Biochemist: Which surface of the target, a Cro/Cl family transcriptional regulator, does this antibody Fv cover?

The target sequence is MTEEQKPLEALSKAIKAAGSPTELARAVGVTPQNIFNWKRRGIPPEKVPAVVRACGGVVQGYELRPDLPELFPAPNKAA

The starting Fv is VH: QVQLVQSGAEVKKPGASVKVSCKASGYTFTEYFINWVRQAPGQGLEWMGDIDPDNGNTQYDKKFQGRVTMTRDTSISTAYMELSRLRSDDTAVYYCARSPEGVSYKGGLSVWGQGTTVTVSS VL: DIQMTQSPSFLSASVGDRVTITCRASQGIANRLAWYQQKPEKAPKRLIYAASSLASGVPSRFSGSGSGTEFTLTISSLQPEDFATYYCQQYIYTPWTFGQGTKLEIK

Predicted starting complex, target first:
């Protein structure tokens, strides 16, 4: 699975858990077109927490934006 | 070879519009975003916005919202930036530059056009 | 908007010198920082992306470091073709913003 496929898969899981792109968009406070554009642009970092809440935590921030580990650290990292 | 070639210099009066073109070659046009950046004489760089050439989706700096329109024609691999209601402080060199799509960690503006000088004189 | 502040704004150096330019972001930008070189009447050229990754075709004397809010571009041994203006740029939060530039001149 490529570097770009994992975040796209995570976004797809979030959409499915929310019910539809329209339902996810409503829950996050964006448009369905914004959700579609995120497949190409990536989720804006400021919207990641709202997506995690809207999907009930089915995916986490580190899955949606693994390129930003300082903002969204993976949970299995021990300090 | 990857290349972005821009249209020639423009001289405009205040209140007019300008449309700058940016023709891409050497790569698949729809796989990268096209950004527009300007530089006033003796000044730094200012990002204006970008376009996803695959679907035409745009995002603009608020500073230019309502005056800027970015478009593309995929049949000729060309992006356009139109700035309306020009004023003297819009005098600048306007660059197009490409960036990768998605959540790619290869970021920034990898290839730049040669620039288009737009002069707005009262 | 994220403000990017470069230091110094102007730098005079000799061929062979080690040069360091810093860039500070007004808030955390992770590693989403690029460095550009611009010569007079030319388009900028990307040197570094992701704070520390060297762009293709860029000489290895250029290096970048930092994350979060503080970043550094280093030229290990200055060459005559390196006299230019250098810009940092964040690309995590729109609008994407540039530092004010550092003009590097020959001493």
């Amino acid at each position: 699975m490529t570097e770009e496929q994992k975040p796209l898969e995570a976004l797809s899981k979030a959409i499915k858990a929310a019910g539809s792109p329209t339902e996810l968009a409503r829950a996050v406070g964006v448009t369905p077109q914004n959700i579609f554009n995120w497949k190409r642009r990536g989720i804006p970092p400021e919207k990641v927490p709202a997506v995690v809440r809207a999907c009930g935590g089915v995916v986490q921030g580190y899955e949606l934006r693994p390129d930003l580990p300082e903002l969204f650290p993976a949970p299995n990292k021990a300090a | 070879q990857v290349q972005l070639v821009q249209s020639g210099a423009e001289v405009k009066k205040p209140g007019a519009s300008v449309k700058v073109s940016c023709k891409a070659s050497g790569y698949t046009f729809t796989e990268y975003f096209i950004n527009w950046v300007r530089q006033a004489p003796g000044q730094g760089l200012e990002w204006m916005g970008d376009i996803d050439p695959d679907n035409g989706n745009t995002q603009y700096d608020k500073k230019f919202q309502g005056r800027v329109t970015m478009t593309r024609d995929t049949s000729i691999s060309t992006a356009y930036m139109e700035l309306s209601r020009l004023r003297s402080d819009d005098t600048a060199v306007y660059y197009c530059a490409r960036s990768p799509e998605g959540v790619s960690y290869k970021g920034g503006l990898s290839v730049w056009g040669q620039g288009t000088t737009v002069t707005v004189s009262s | 908007d994220i403000q990017m502040t470069q230091s110094p704004s102007f730098l005079s150096a000799s061929v062979g010198d080690r040069v360091t330019i810093t860039c500070r972001a007004s808030q955390g930008i992770a590693n989403r920082l690029a460095w550009y070189q611009q010569k007079p009447e030319k388009a900028p050229k990307r040197l570094i992306y992701a704070a520390s990754s060297l762009a293709s075709g860029v000489p290895s004397r250029f290096s970048g470091s930092g994350s979060g809010t503080e970043f550094t571009l280093t030229i290990s041994s200055l060459q005559p073709e390196d006299f230019a203006t250098y810009y940092c740029q964040q690309y995590i939060y729109t609008p994407w913003t540039f530092g004010q530039g550092t003009k590097l001149e020959i001493k």

Structural biologist: Numbering sequentially along each chain, the heavy chain surrounds two target arginines, R40 and R41, while the light chain covers a patch including target P45, E46, D67 and L68. All structures and binding outcomes here are computed predictions, and none comes from an assay.

Biochemist: How does heavy Y105→T + light Y93→F compare with the start?

Structural biologist: Heavy Y105 has no consistent partner, and light Y93 rests against target P45 and E46. Predicted affinity is essentially unchanged, so the start remains the running best. Heavy T105 grazes target D67, while light F93 keeps P45 but loses E46. The tyrosine hydroxyl seems to matter little in this setting.

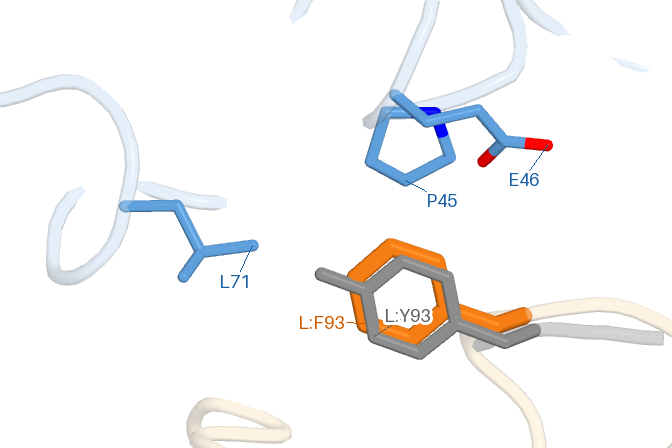
Light Y93→F beside target P45, E46 and L71, with the old side chain gray, the new one orange and the target blue. The close-ups each come from a single predicted structure, whose polar contacts are dashed; a bond that most other predictions lack is treated as absent in the text.

Biochemist: What about heavy F33→I + heavy Y105→V?

Structural biologist: Heavy F33 lies against target R40 and R41, whereas heavy Y105 is largely free. The mutant scores far below the running best and cannot be placed reliably on the target. A flat aromatic ring suits arginine neighbours, so losing it may be costly, though the two mutations cannot be separated.

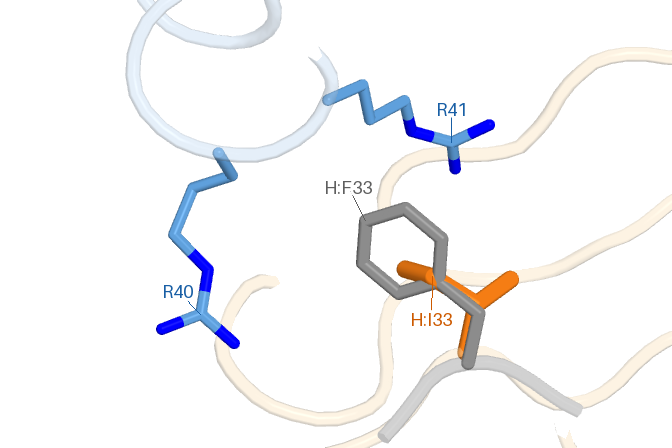
Heavy F33→I with target R40 and R41.

Biochemist: And heavy D52→E + light I92→S?

Structural biologist: Heavy D52 forms a salt bridge with target R40, and light I92 nestles against target P45 and L68. Predicted affinity decreases sharply, leaving no trustworthy model of the complex. The longer acid may misalign the bridge, the small polar serine may leave a hydrophobic patch uncovered, or both.

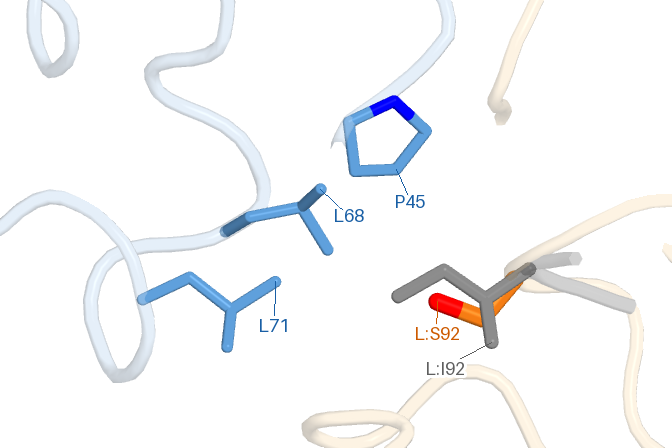
Light I92→S, laid onto the earlier design's pose, with target P45, L68 and L71.

Biochemist: What happens with light R32→Y + light Y93→F?

Structural biologist: Light R32 pairs with the charge of target D67, hydrogen-bonds to its backbone and touches L68, although it sits near the positive target R65. Light Y93 meets target P45 and E46. The pair is expected to reduce affinity greatly, and the binding geometry becomes uncertain. Since light F93 is tolerated in the first mutant, losing the arginine is the likelier cause.

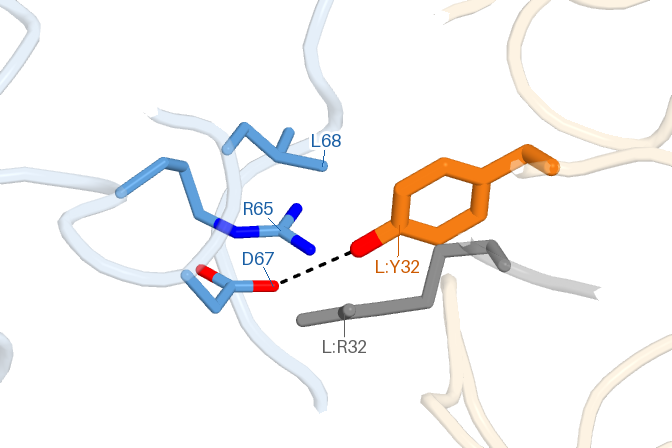
Light R32→Y with target R65, D67 and L68.

Biochemist: How does heavy T30→S fare?

Structural biologist: Heavy T30 hydrogen-bonds to target R40 through its backbone. The mutant scores level with the running best and is not kept. Serine makes the same bond, which presumably has no need of threonine's methyl group.

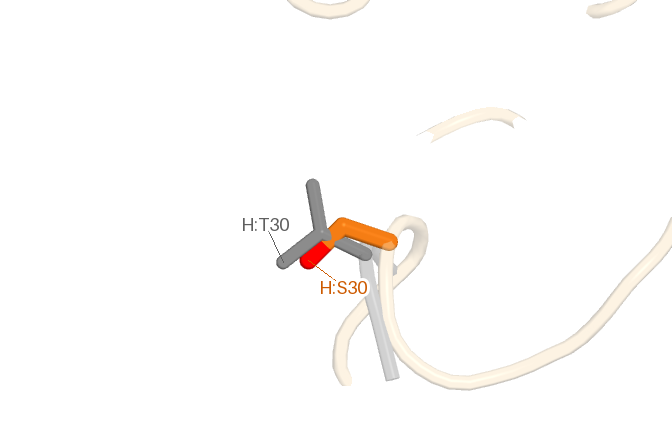
Heavy T30→S, with no target residue close enough to draw.

Biochemist: And heavy N55→P?

Structural biologist: Heavy N55 only brushes target N37. Predicted affinity decreases steeply, and no dependable placement emerges. So faint a contact hardly explains that. Proline restricts the backbone and removes its amide hydrogen, so it may distort CDR-H2, which carries several partners of the target arginines.

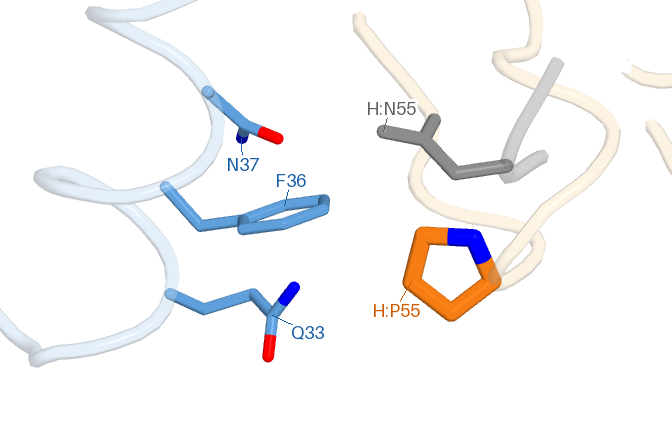
Heavy N55→P with target Q33, F36 and N37.

Biochemist: What does heavy D54→E + heavy E101→S do?

Structural biologist: Heavy D54 leans on target R40, and heavy E101 forms a salt bridge with it. Predicted affinity increases, making this the running best. Heavy E54 still touches R40, S101 scarcely reaches it, and heavy V103 trades contact with target R65 for target E4. With heavy D52 already pairing with R40, the lost bridge may be dispensable, but neither mutation can take the credit alone.

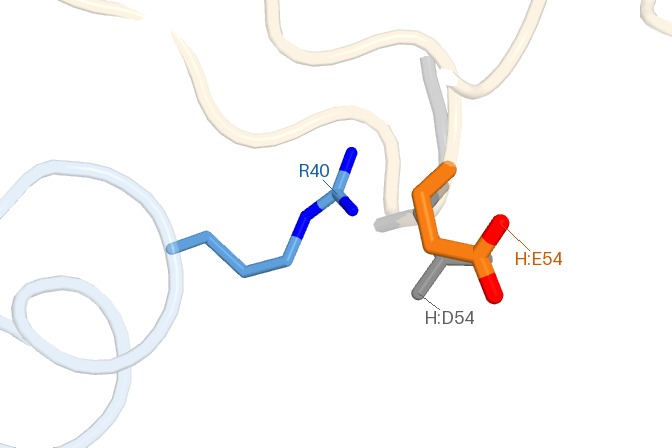
Heavy D54→E with target R40.

Biochemist: On that background, what about heavy D52→Y?

Structural biologist: This removes the aspartate that pairs with target R40. The mutant scores below the running best. Tyrosine lies against R40 without offsetting its charge, and heavy T30 and E54 both lose hold of it. The aspartate probably helps position that arginine for its other partners.

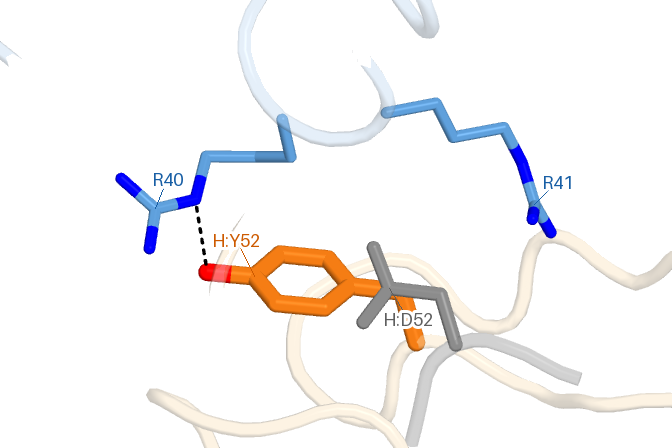
Heavy D52→Y with target R40 and R41.

Biochemist: And light I92→W?

Structural biologist: The isoleucine sits against target P45 and L68. Tryptophan is expected to reduce affinity severely, with no convincing arrangement of the complex. Hydrophobicity alone appears insufficient, and the double ring may be too bulky.

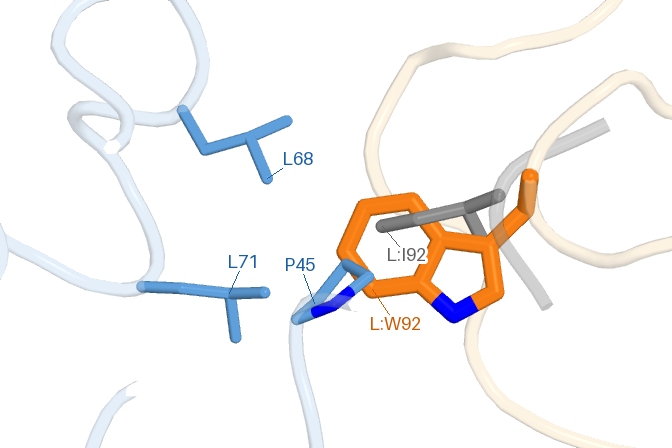
Light I92→W with target P45, L68 and L71.

Biochemist: How does heavy Y105→T + light Y93→F behave on the present running best?

Structural biologist: As before, heavy Y105 has no regular contact, and light Y93 touches target P45 and E46. This time predicted affinity decreases. Heavy T105 finds no lasting partner, light F93 retains only P45, and heavy V103 slips away from target E4 and P7. Since the same pair is neutral in the starting Fv, its cost may depend on how CDR-H3 sits.

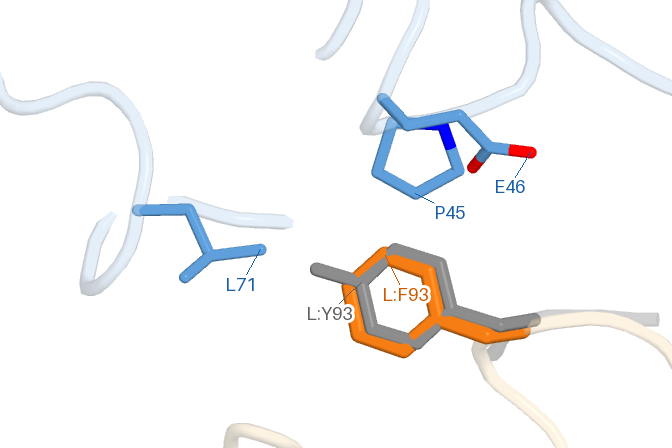
Light Y93→F with target P45, E46 and L71.

Biochemist: What about heavy D50→E + light I92→L?

Structural biologist: Heavy D50 makes a salt bridge with target R41, and light I92 covers target P45 and L68. The mutant scores far below the running best, and its contacts cannot be modelled with confidence. Both mutations preserve chemical character, which suggests that length or branching matters at one or both sites.

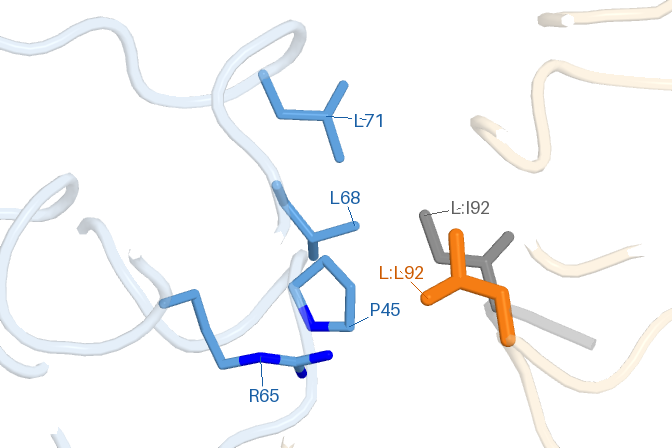
Light I92→L with target P45, R65, L68 and L71.

Biochemist: And heavy D52→E + heavy N57→H?

Structural biologist: Heavy D52 pairs with target R40, while heavy N57 touches target N37 and hydrogen-bonds to R41 through both backbone and side chain. Predicted affinity decreases greatly. Yet E52 keeps the bridge, and H57 hydrogen-bonds to N37 and R41. Heavy G102 even gains a backbone bond to target R65, and light A30 reaches target L71. The contacts explain the drop poorly, although heavy T30 and E54 again lose R40, hinting that its surroundings are disturbed.

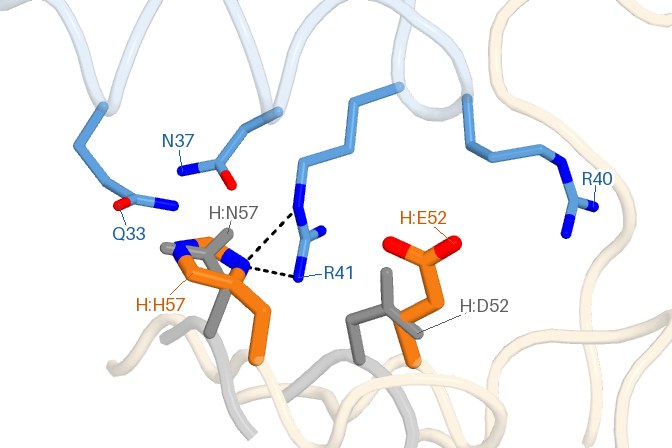
Heavy D52→E + heavy N57→H with target Q33, N37, R40 and R41.

Biochemist: What happens with heavy Y105→R?

Structural biologist: The tyrosine has no settled contact to lose. Arginine is expected to enhance affinity, and this mutant becomes the running best. Heavy R105 lies along target R41, while heavy V103 loses its packing against target E4. Like charges ordinarily repel, but arginines can stack their flat ends, so the added contact may outweigh the repulsion.

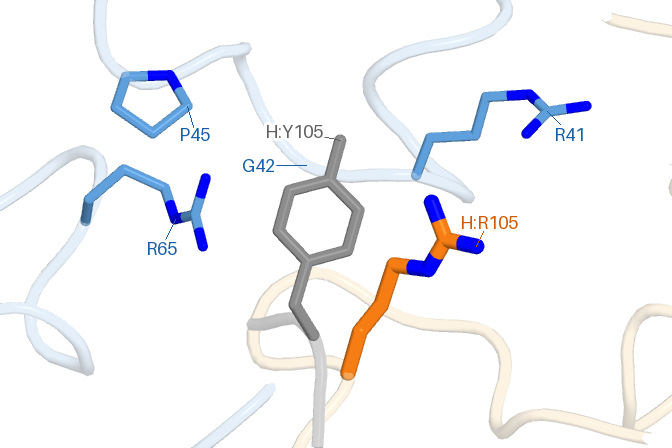
Heavy Y105→R with target R41, G42, P45 and R65.

Biochemist: How about heavy F33→Y + heavy V103→Y?

Structural biologist: Heavy F33 contacts target R40 and R41. Heavy V103 fits against target P7, G42 and R65, with its backbone hydrogen-bonding to E4 and R65. The mutant scores far below the running best, and its placement is unresolved. Both side chains grow, so crowding is plausible, especially at the valine, but either could be responsible.

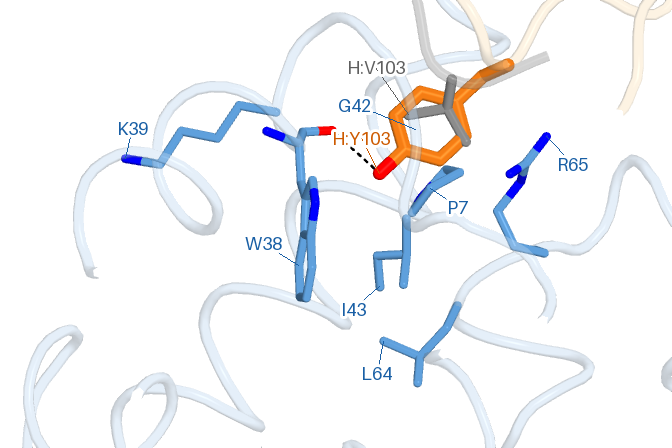
Heavy V103→Y with target residues including P7, G42 and R65.

Biochemist: And heavy E54→Y + light I29→V?

Structural biologist: Heavy E54 rests on target R40, and light I29 has no persistent target contact. Predicted affinity increases, and both mutations are kept. Heavy Y54 also lies against R40, light V29 stays out of steady contact, and heavy R105 gains a hydrogen bond to the backbone of target R41. The ring may offer R40 a cation–π interaction, although an indirect contribution from the valine cannot be excluded.

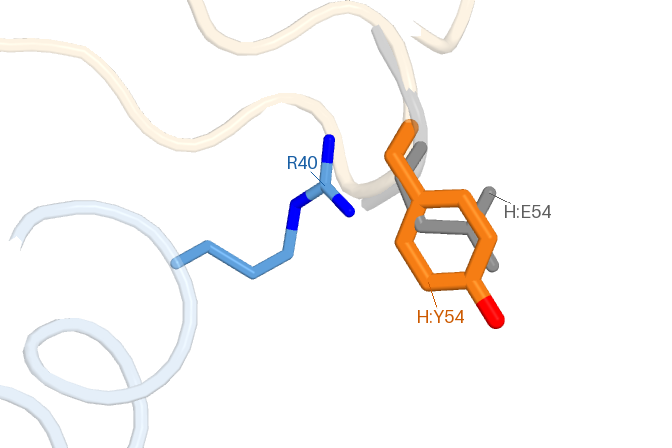
Heavy E54→Y with target R40.

Biochemist: Which design ranks highest overall?

Structural biologist: That one, which scores far above the start and differs from it by heavy D54→Y + heavy E101→S + heavy Y105→R + light I29→V.

Its sequence is VH: QVQLVQSGAEVKKPGASVKVSCKASGYTFTEYFINWVRQAPGQGLEWMGDIDPYNGNTQYDKKFQGRVTMTRDTSISTAYMELSRLRSDDTAVYYCARSPSGVSRKGGLSVWGQGTTVTVSS VL: DIQMTQSPSFLSASVGDRVTITCRASQGVANRLAWYQQKPEKAPKRLIYAASSLASGVPSRFSGSGSGTEFTLTISSLQPEDFATYYCQQYIYTPWTFGQGTKLEIK

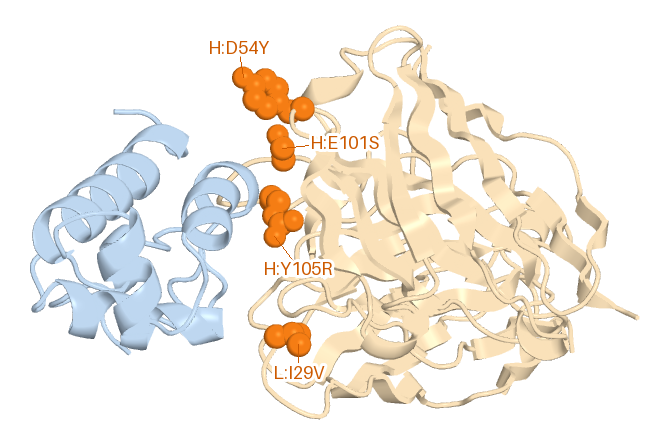
The whole final complex, with the target pale blue, the binder pale orange and side chains that differ from the start as orange spheres.

Biochemist: So what does this target want from a binder?

Structural biologist: The predictions favor surrounding target R40 and R41 with short acids at heavy 50 and 52, phenylalanine at heavy 33, a hydrogen-bonding asparagine at heavy 57 and arginine at heavy 105. Tyrosine at heavy 54 and serine at heavy 101 belong to favored pairs, though neither is assessed alone. Heavy 30 and 102 hold R40 through their backbones, and serine serves as well as threonine at 30.

Beyond the arginines, the favored design has a compact valine at heavy 103, with heavy S104 and K106 engaging target E4 and E3 respectively. It keeps light R32 against target D67, light I92 against P45 and L68, and light Y93 against P45 and E46.

The predictions argue against proline at heavy 55, tyrosine at heavy 52 and tryptophan at light 92. On the weaker evidence of paired mutations, they also discourage lengthening the acids at heavy 50 and 52, enlarging heavy 103 or removing the positive charge at light 32.